A tryptophan on a helix near the start of the chain marks the binding site on this target, a SLAP domain-containing protein from Bacillaceae. Beside it lie several strands and a loop carrying a tyrosine. The binder is a 63-residue miniprotein with three helices. The structures here are models, so every effect on binding is a prediction.

Target sequence: MQQLQFEASWQKSLSAKDRDLIETIFNETRYSGDFPVVFSSIREAINYKKDLLITVLVHNFSSSPLTFENIRLVYLNGQDVLADYTFTLPALIIPPYTSMPWTLIFPEGSYTAATSPLKGRLEIHD

Starting binder, the initial lead: MTRKEIEQILFNEFKFQIGDKLKKPKDLGEIFDYILTTKDKKVIKEIDKEFKKMVDEYYKKNQ

Folding the sequences together gives this model.
């Protein structure tokens, strides 16, 4: 059965309001069987440094731990690539059958939004 | 690890800490909508200073 977990800093500091929201997203998520790793959108923002901040619930539907070493993530709207960046995140290890929230930083130059980011979906690409 | 990779890791902790340092509300909406989008140059300078300090300290400890 899929479990919801929080990395230590999230576990320590996440507000009750945000925890409830993430639990709701988790409980509404259904595994389609198509992909072992899936992302559910929680929040997006562009900060004062012009970084695109994408907060997602990362679902590991596989029987193996998920780690991020040179993993290319692409943020899409339909067929349009809005952001593209390769991540190495040693602090994030997602156990088998576990979902965990995380905020990803797409630095200026790795995304193409002219104003606000469009609502999109995150995918692992080779 | 590159400095950008270190920043990816540490931001997930830092975003929760900056609310405490600025005595501001701490939910993600408030962090992203109030703190990280601020136009107050004094606040921006403090945010940048604190994050750079955190990254520099991590770099020293992991040599």
């Amino acid at each position: 059965m899929q479990q919801l977990q929080f990395e230590a800093s999230w576990q320590k500091s996440l507000s009750a309001k945000d925890r409830d929201l993430i639990e709701t997203i988790f409980n509404e998520t259904r595994y389609s069987g198509d992909f072992p790793v899936v992302f559910s959108s929680i929040r997006e923002a562009i900060n004062y440094k012009k970084d695109l901040l994408i907060t997602v619930l990362v679902h590991n539907f596989s029987s193996s731990p998920l780690t991020f070493e040179n993993i290319r993530l692409v943020y899409l709207n339909g067929q349009d690539v809005l952001a593209d960046y390769t991540f190495t995140l040693p602090a994030l290890i997602i156990p088998p059958y576990t979902s965990m929230p995380w905020t990803l930083i797409f630095p200026e130059g790795s995304y193409t939004a002219a104003t606000s980011p469009l609502k999109g979906r995150l995918e692992i690409h080779d | 690890m590159t400095r950008k990779e270190i920043e990816q890791i540490l931001f997930n902790e830092f975003k929760f800490q900056i609310g405490d340092k600025l005595k501001k509300p701490k939910d993600l909406g408030e962090i992203f909508d109030y703190i990280l989008t601020t136009k107050d140059k004094k606040v921006i300078k403090e945010i940048d200073k604190e994050f750079k300090k955190m990254v520099d300290e991590y770099y020293k400890k992991n040599q």

What happens with N12->Q in the binder's first helix and V43->I in its third? The modelled interaction gets stronger, and this becomes the current lead. Like the asparagine, Q12 hydrogen-bonds to target W10 and the backbone of T103 and rests against W102. It adds a backbone hydrogen bond to target S9, while binder F32 gains contact with target T103. Residue 43 makes no lasting contact in either form, so the longer amide is the likelier cause, though the substitutions are not tested separately.

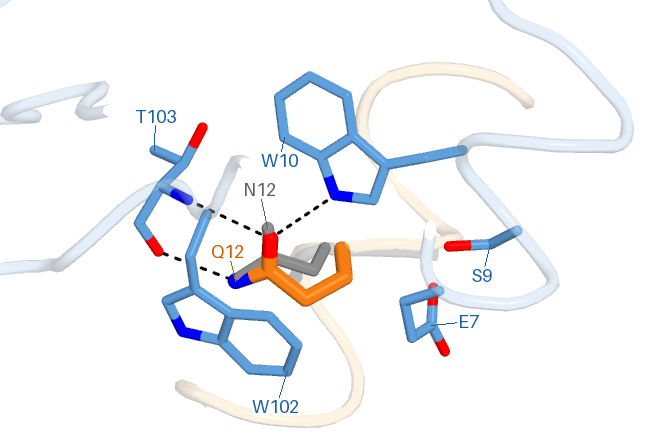
N12->Q beside target S9, W10, W102 and T103, with the old side chain gray, the new one orange and target residues blue. The close-ups each come from a single predicted structure, whose polar contacts are dashed; the text goes by what most predictions agree on, which may be fewer bonds.

Can the same position take Q12->W? The design is far less likely to bind, by the model, which finds no reliable placement for it. A bulky indole probably cannot reproduce glutamine's bridge between target W10 and T103.

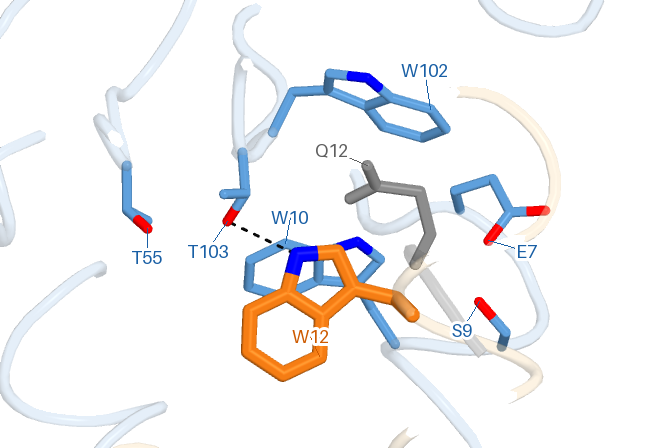
Q12->W with target S9, W10, W102 and T103.

What about D48->L, in the binder's third helix? The modelled interaction weakens sharply, and the docking becomes uncertain. The aspartate lies against target Y48 and hydrogen-bonds to it in the starting design. Leucine is similar in size, but its side chain cannot make such a bond.

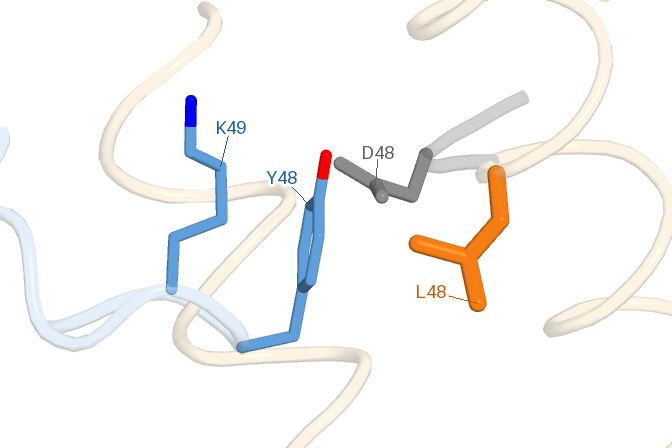
D48->L, laid onto the earlier pose, near target Y48 and K49.

Does E13->D in the binder's first helix matter? The predicted interaction is essentially unchanged, and the current lead stays. Both acids touch target S9, so this contact seems not to need the extra length.

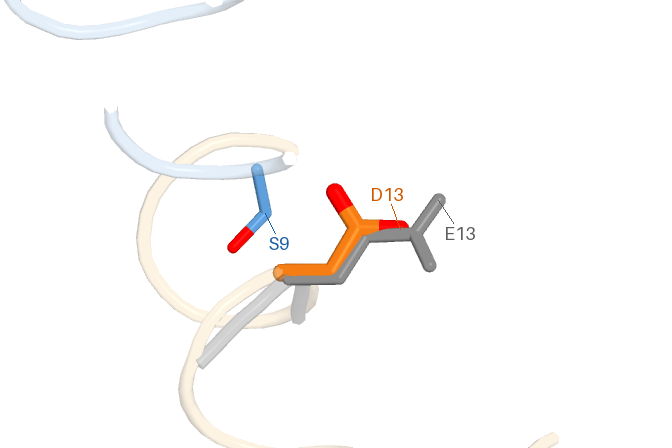
E13->D next to target S9.

How does the binder fare with Q8->F and Q12->S in that helix? By the model, it is much less likely to bind, and no dependable complex emerges. Q8 normally nestles against target F87, L89 and I105 and hydrogen-bonds to the I105 backbone. Phenylalanine might suit those greasy neighbours but has no polar tip, and serine has less reach than Q12. Either could be responsible.

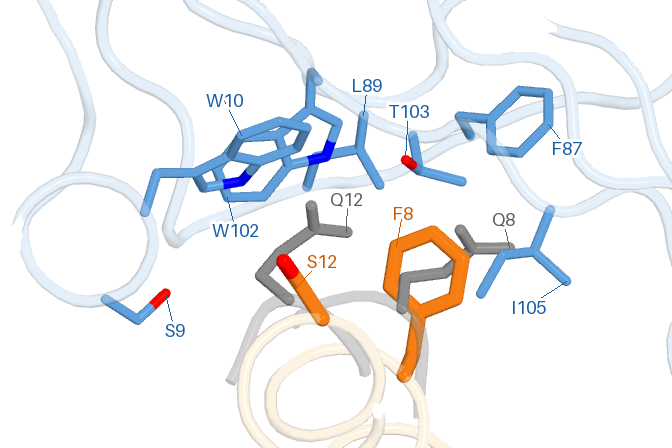
Q8->F and Q12->S among target W10, F87, L89, W102, T103 and I105.

And if Q12->S is paired with F16->N, one turn further along? The modelled interaction is far weaker. S12 bonds to target S9 but loses W10, W102 and T103. Binder F16 had covered target S9, W10, S13 and L14, whereas N16 hydrogen-bonds to S9 and S13 and leaves W10 and L14. The new polar bonds apparently cannot repay the lost contacts around the tryptophan.

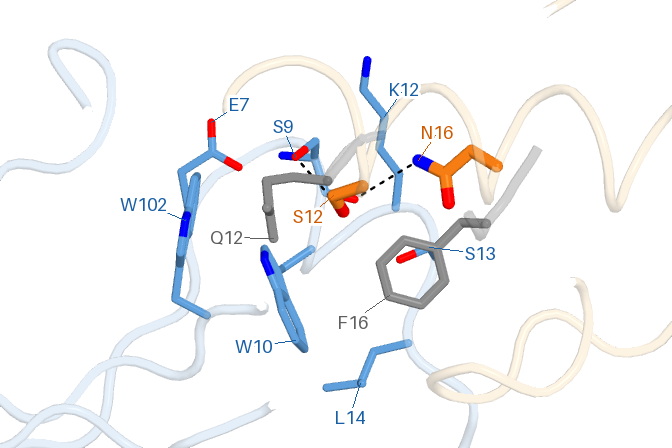
Q12->S and F16->N near target S9, W10, S13, L14 and W102.

What follows from F16->S with G29->D in the binder's second helix? Predicted binding falls steeply. S16 touches only target S9, giving up the ring's hydrophobic contacts. G29 had merely grazed target R43, while D29 forms a salt bridge with target K17 but sits near the like-charged D18. The missing ring is a plausible cause, and repulsion may add to it.

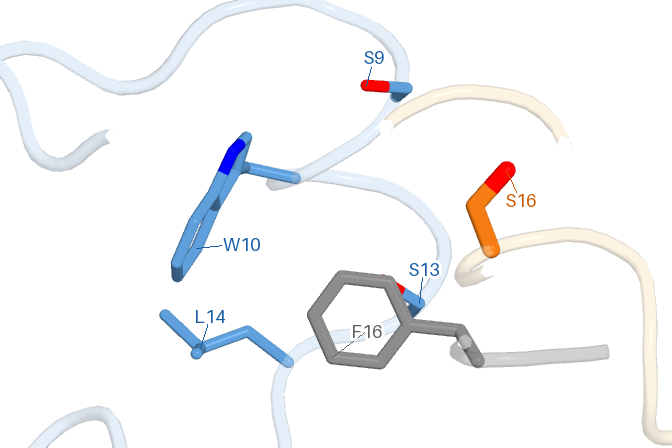
F16->S with target S9, W10, S13 and L14.

How do L36->I in the second helix and D48->N in the third perform? The model makes this binder less likely to bind. L36 shares a backbone hydrogen bond with target Y48, which I36 loses as it settles against target A45 and N47. N48 still touches the tyrosine and hydrogen-bonds to it. Branching near the backbone at 36 may be the cost, though the lost charge at 48 could also matter.

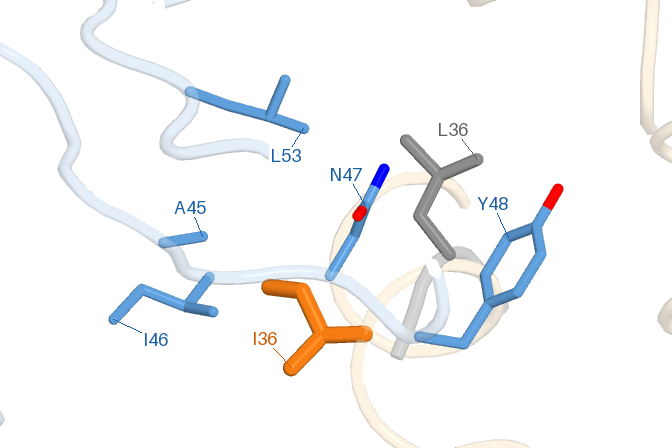
L36->I beside target A45, N47 and Y48.

What does D48->F do on its own? The modelled interaction gets much weaker, with no trustworthy binding arrangement. Stacking a ring on target Y48 is conceivable, but this result and the leucine one suggest that the position prefers a small polar group.

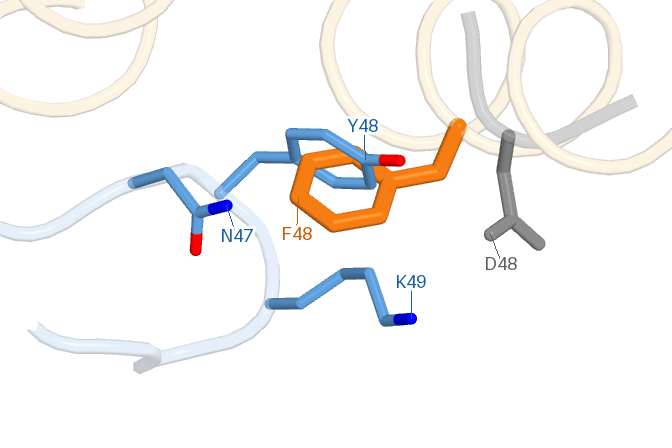
D48->F, laid onto the earlier pose, near target N47, Y48 and K49.

Where do Q8->S and E13->Y take the first helix? Binding becomes far less likely in the model, which cannot place the binder with confidence. Serine is probably too short to fill Q8's place by target I105, and tyrosine brings bulk beside target S9. Their effects cannot be separated.

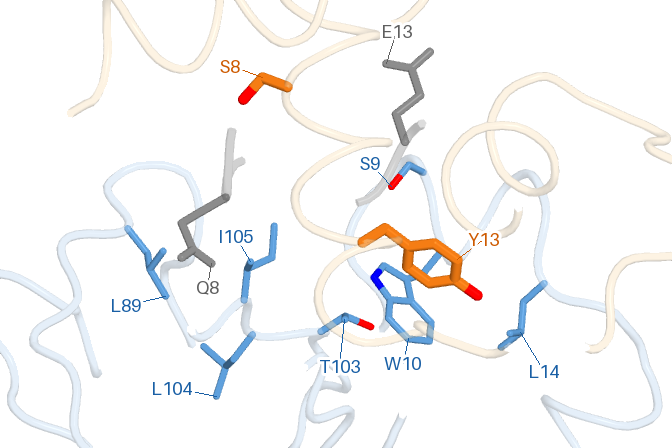
Q8->S and E13->Y, laid onto the earlier pose, near target S9, W10, L89 and I105.

What comes of T37->Y in the second helix and I44->V in the third? The modelled interaction weakens. T37 brushes target I46, N47 and Y48, but Y37 finds no stable partner, while V44 keeps the contact with Y48. Binder L36 loses its backbone bond to that tyrosine, and binder D33 its salt bridge to target R43. The large ring may be displacing the second helix.

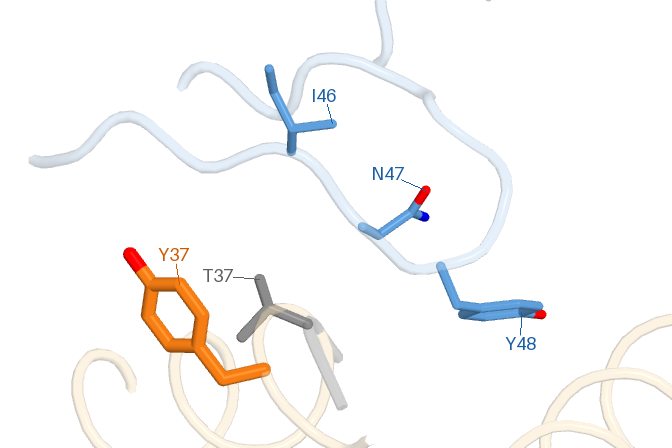
T37->Y by target I46, N47 and Y48.

Can the third helix accept I47->D? The design is much less likely to bind, by the model, and its position on the target is unresolved. Binder I47 leans on target Y48, and a carboxylate is presumably a poor replacement for hydrocarbon against that ring.

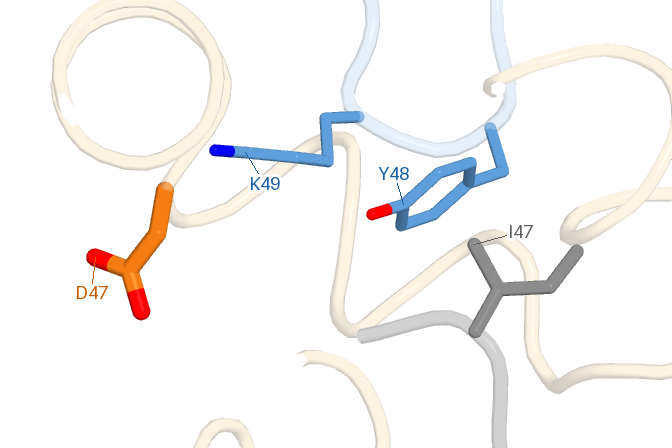
I47->D, laid onto the earlier pose, near target Y48 and K49.

What is the effect of D20->K in the first helix with Y34->E in the second? The binder is more likely to bind, by the model, and becomes the current lead. Neither old residue has a persistent target contact. E34 still has none, and K20 only skims target S13, so the contacts do not explain the gain.

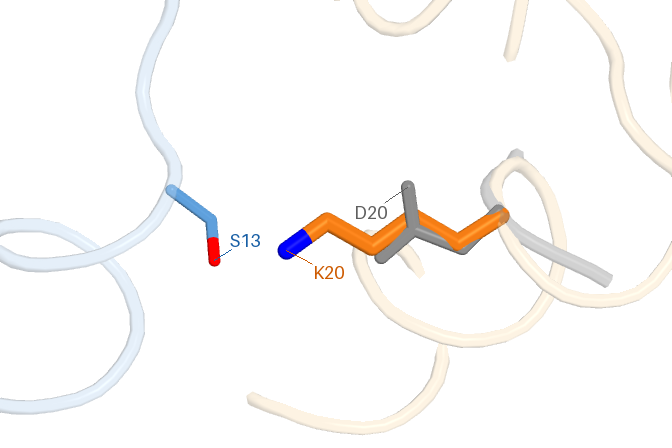
D20->K near target S13.

How does this lead respond to K15->L in the first helix and I47->W in the third? The modelled interaction becomes far weaker. Binder K15 lies along target W10, but L15 leaves it and hardly reaches target L53. W47 still touches target Y48, while binder Q12 loses its hydrogen bonds to target S9 and W10. Either substitution may have unsettled the fit around the tryptophan.

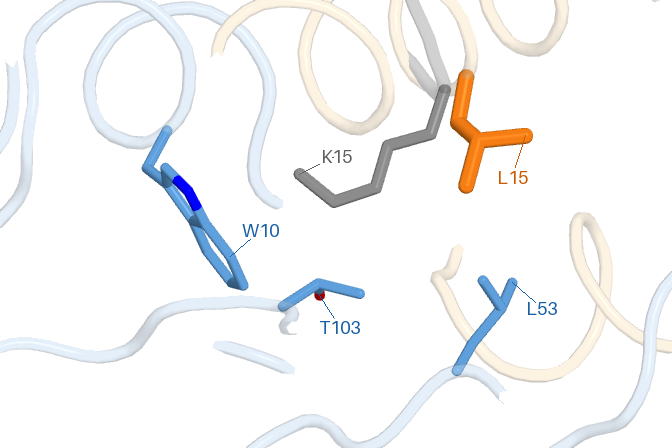
K15->L with target W10, L53 and T103.

What of F16->L and D48->I, again in the first and third helices? Predicted binding drops greatly, and no convincing complex forms. Leucine offers less surface than phenylalanine to target W10 and L14, and isoleucine cannot keep D48's hydrogen bond to target Y48. Hydrophobic replacements at 48 have already fared badly alone, so this says little about leucine at 16.

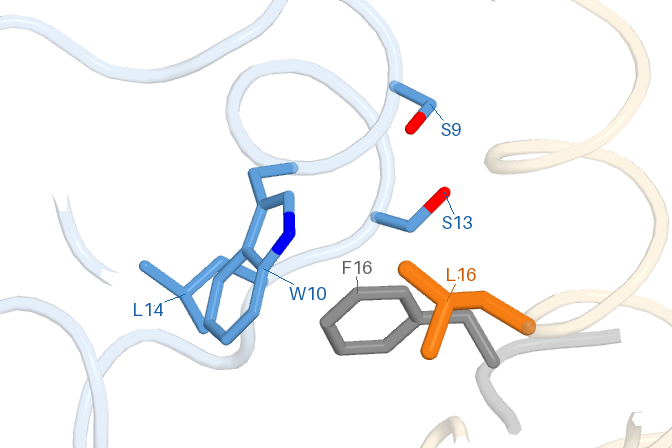
F16->L with target S9, W10, S13 and L14.

What does T37->G change in the second helix? The modelled interaction strengthens, and the substitution joins the current lead. Like threonine, glycine only lightly touches target I46, N47 and Y48. Elsewhere, binder K20 now hydrogen-bonds to target S13, and binder D27 no longer sits close to the like-charged target D18. Removing the side chain may let the binder settle more comfortably, which would fit the poorer result of the tyrosine variant.

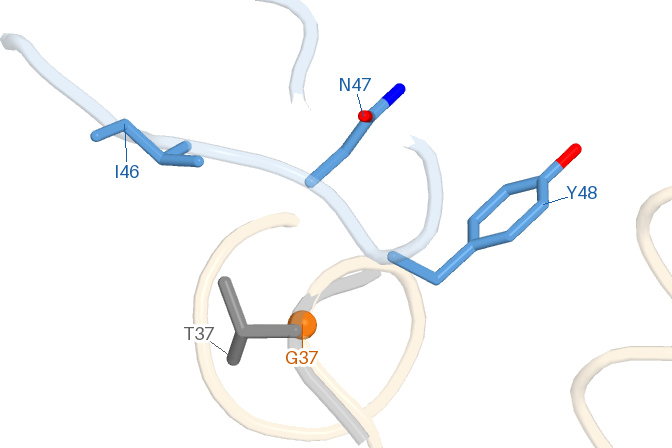
T37->G by target I46, N47 and Y48.

That design is the best overall. It carries N12->Q, D20->K, Y34->E, T37->G and V43->I, has a confidently modelled interface, and is predicted to be far more likely to bind than the start.

Final binder: MTRKEIEQILFQEFKFQIGKKLKKPKDLGEIFDEILGTKDKKIIKEIDKEFKKMVDEYYKKNQ

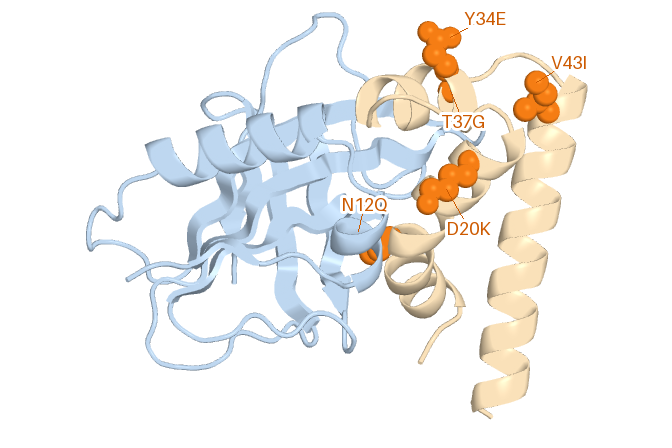
The final complex, with the target pale blue, the binder pale orange and side chains that differ from the start as orange spheres.

For this target, the predictions favor a binder that surrounds W10 and also holds Y48. In the binder's first helix, glutamines at 8 and 12 reach the target backbone at I105 and T103, while F16 and K15 cover W10. Binder F11 and F32 rest on the target's strands, and L28 and D27 meet its helix, though no trial varies these four. Near target Y48, the preferred binder residues are leucine at 36, glycine at 37, isoleucines at 44 and 47, and aspartate at 48. Either acid serves at binder position 13.

The clearest things to avoid in the binder are tryptophan at 12, aspartate at 47 and hydrophobic side chains at 48. Paired substitutions also argue, less directly, against small polar residues at 16, replacing Q8 or K15, shortening 12 to serine, and adding bulk at 37.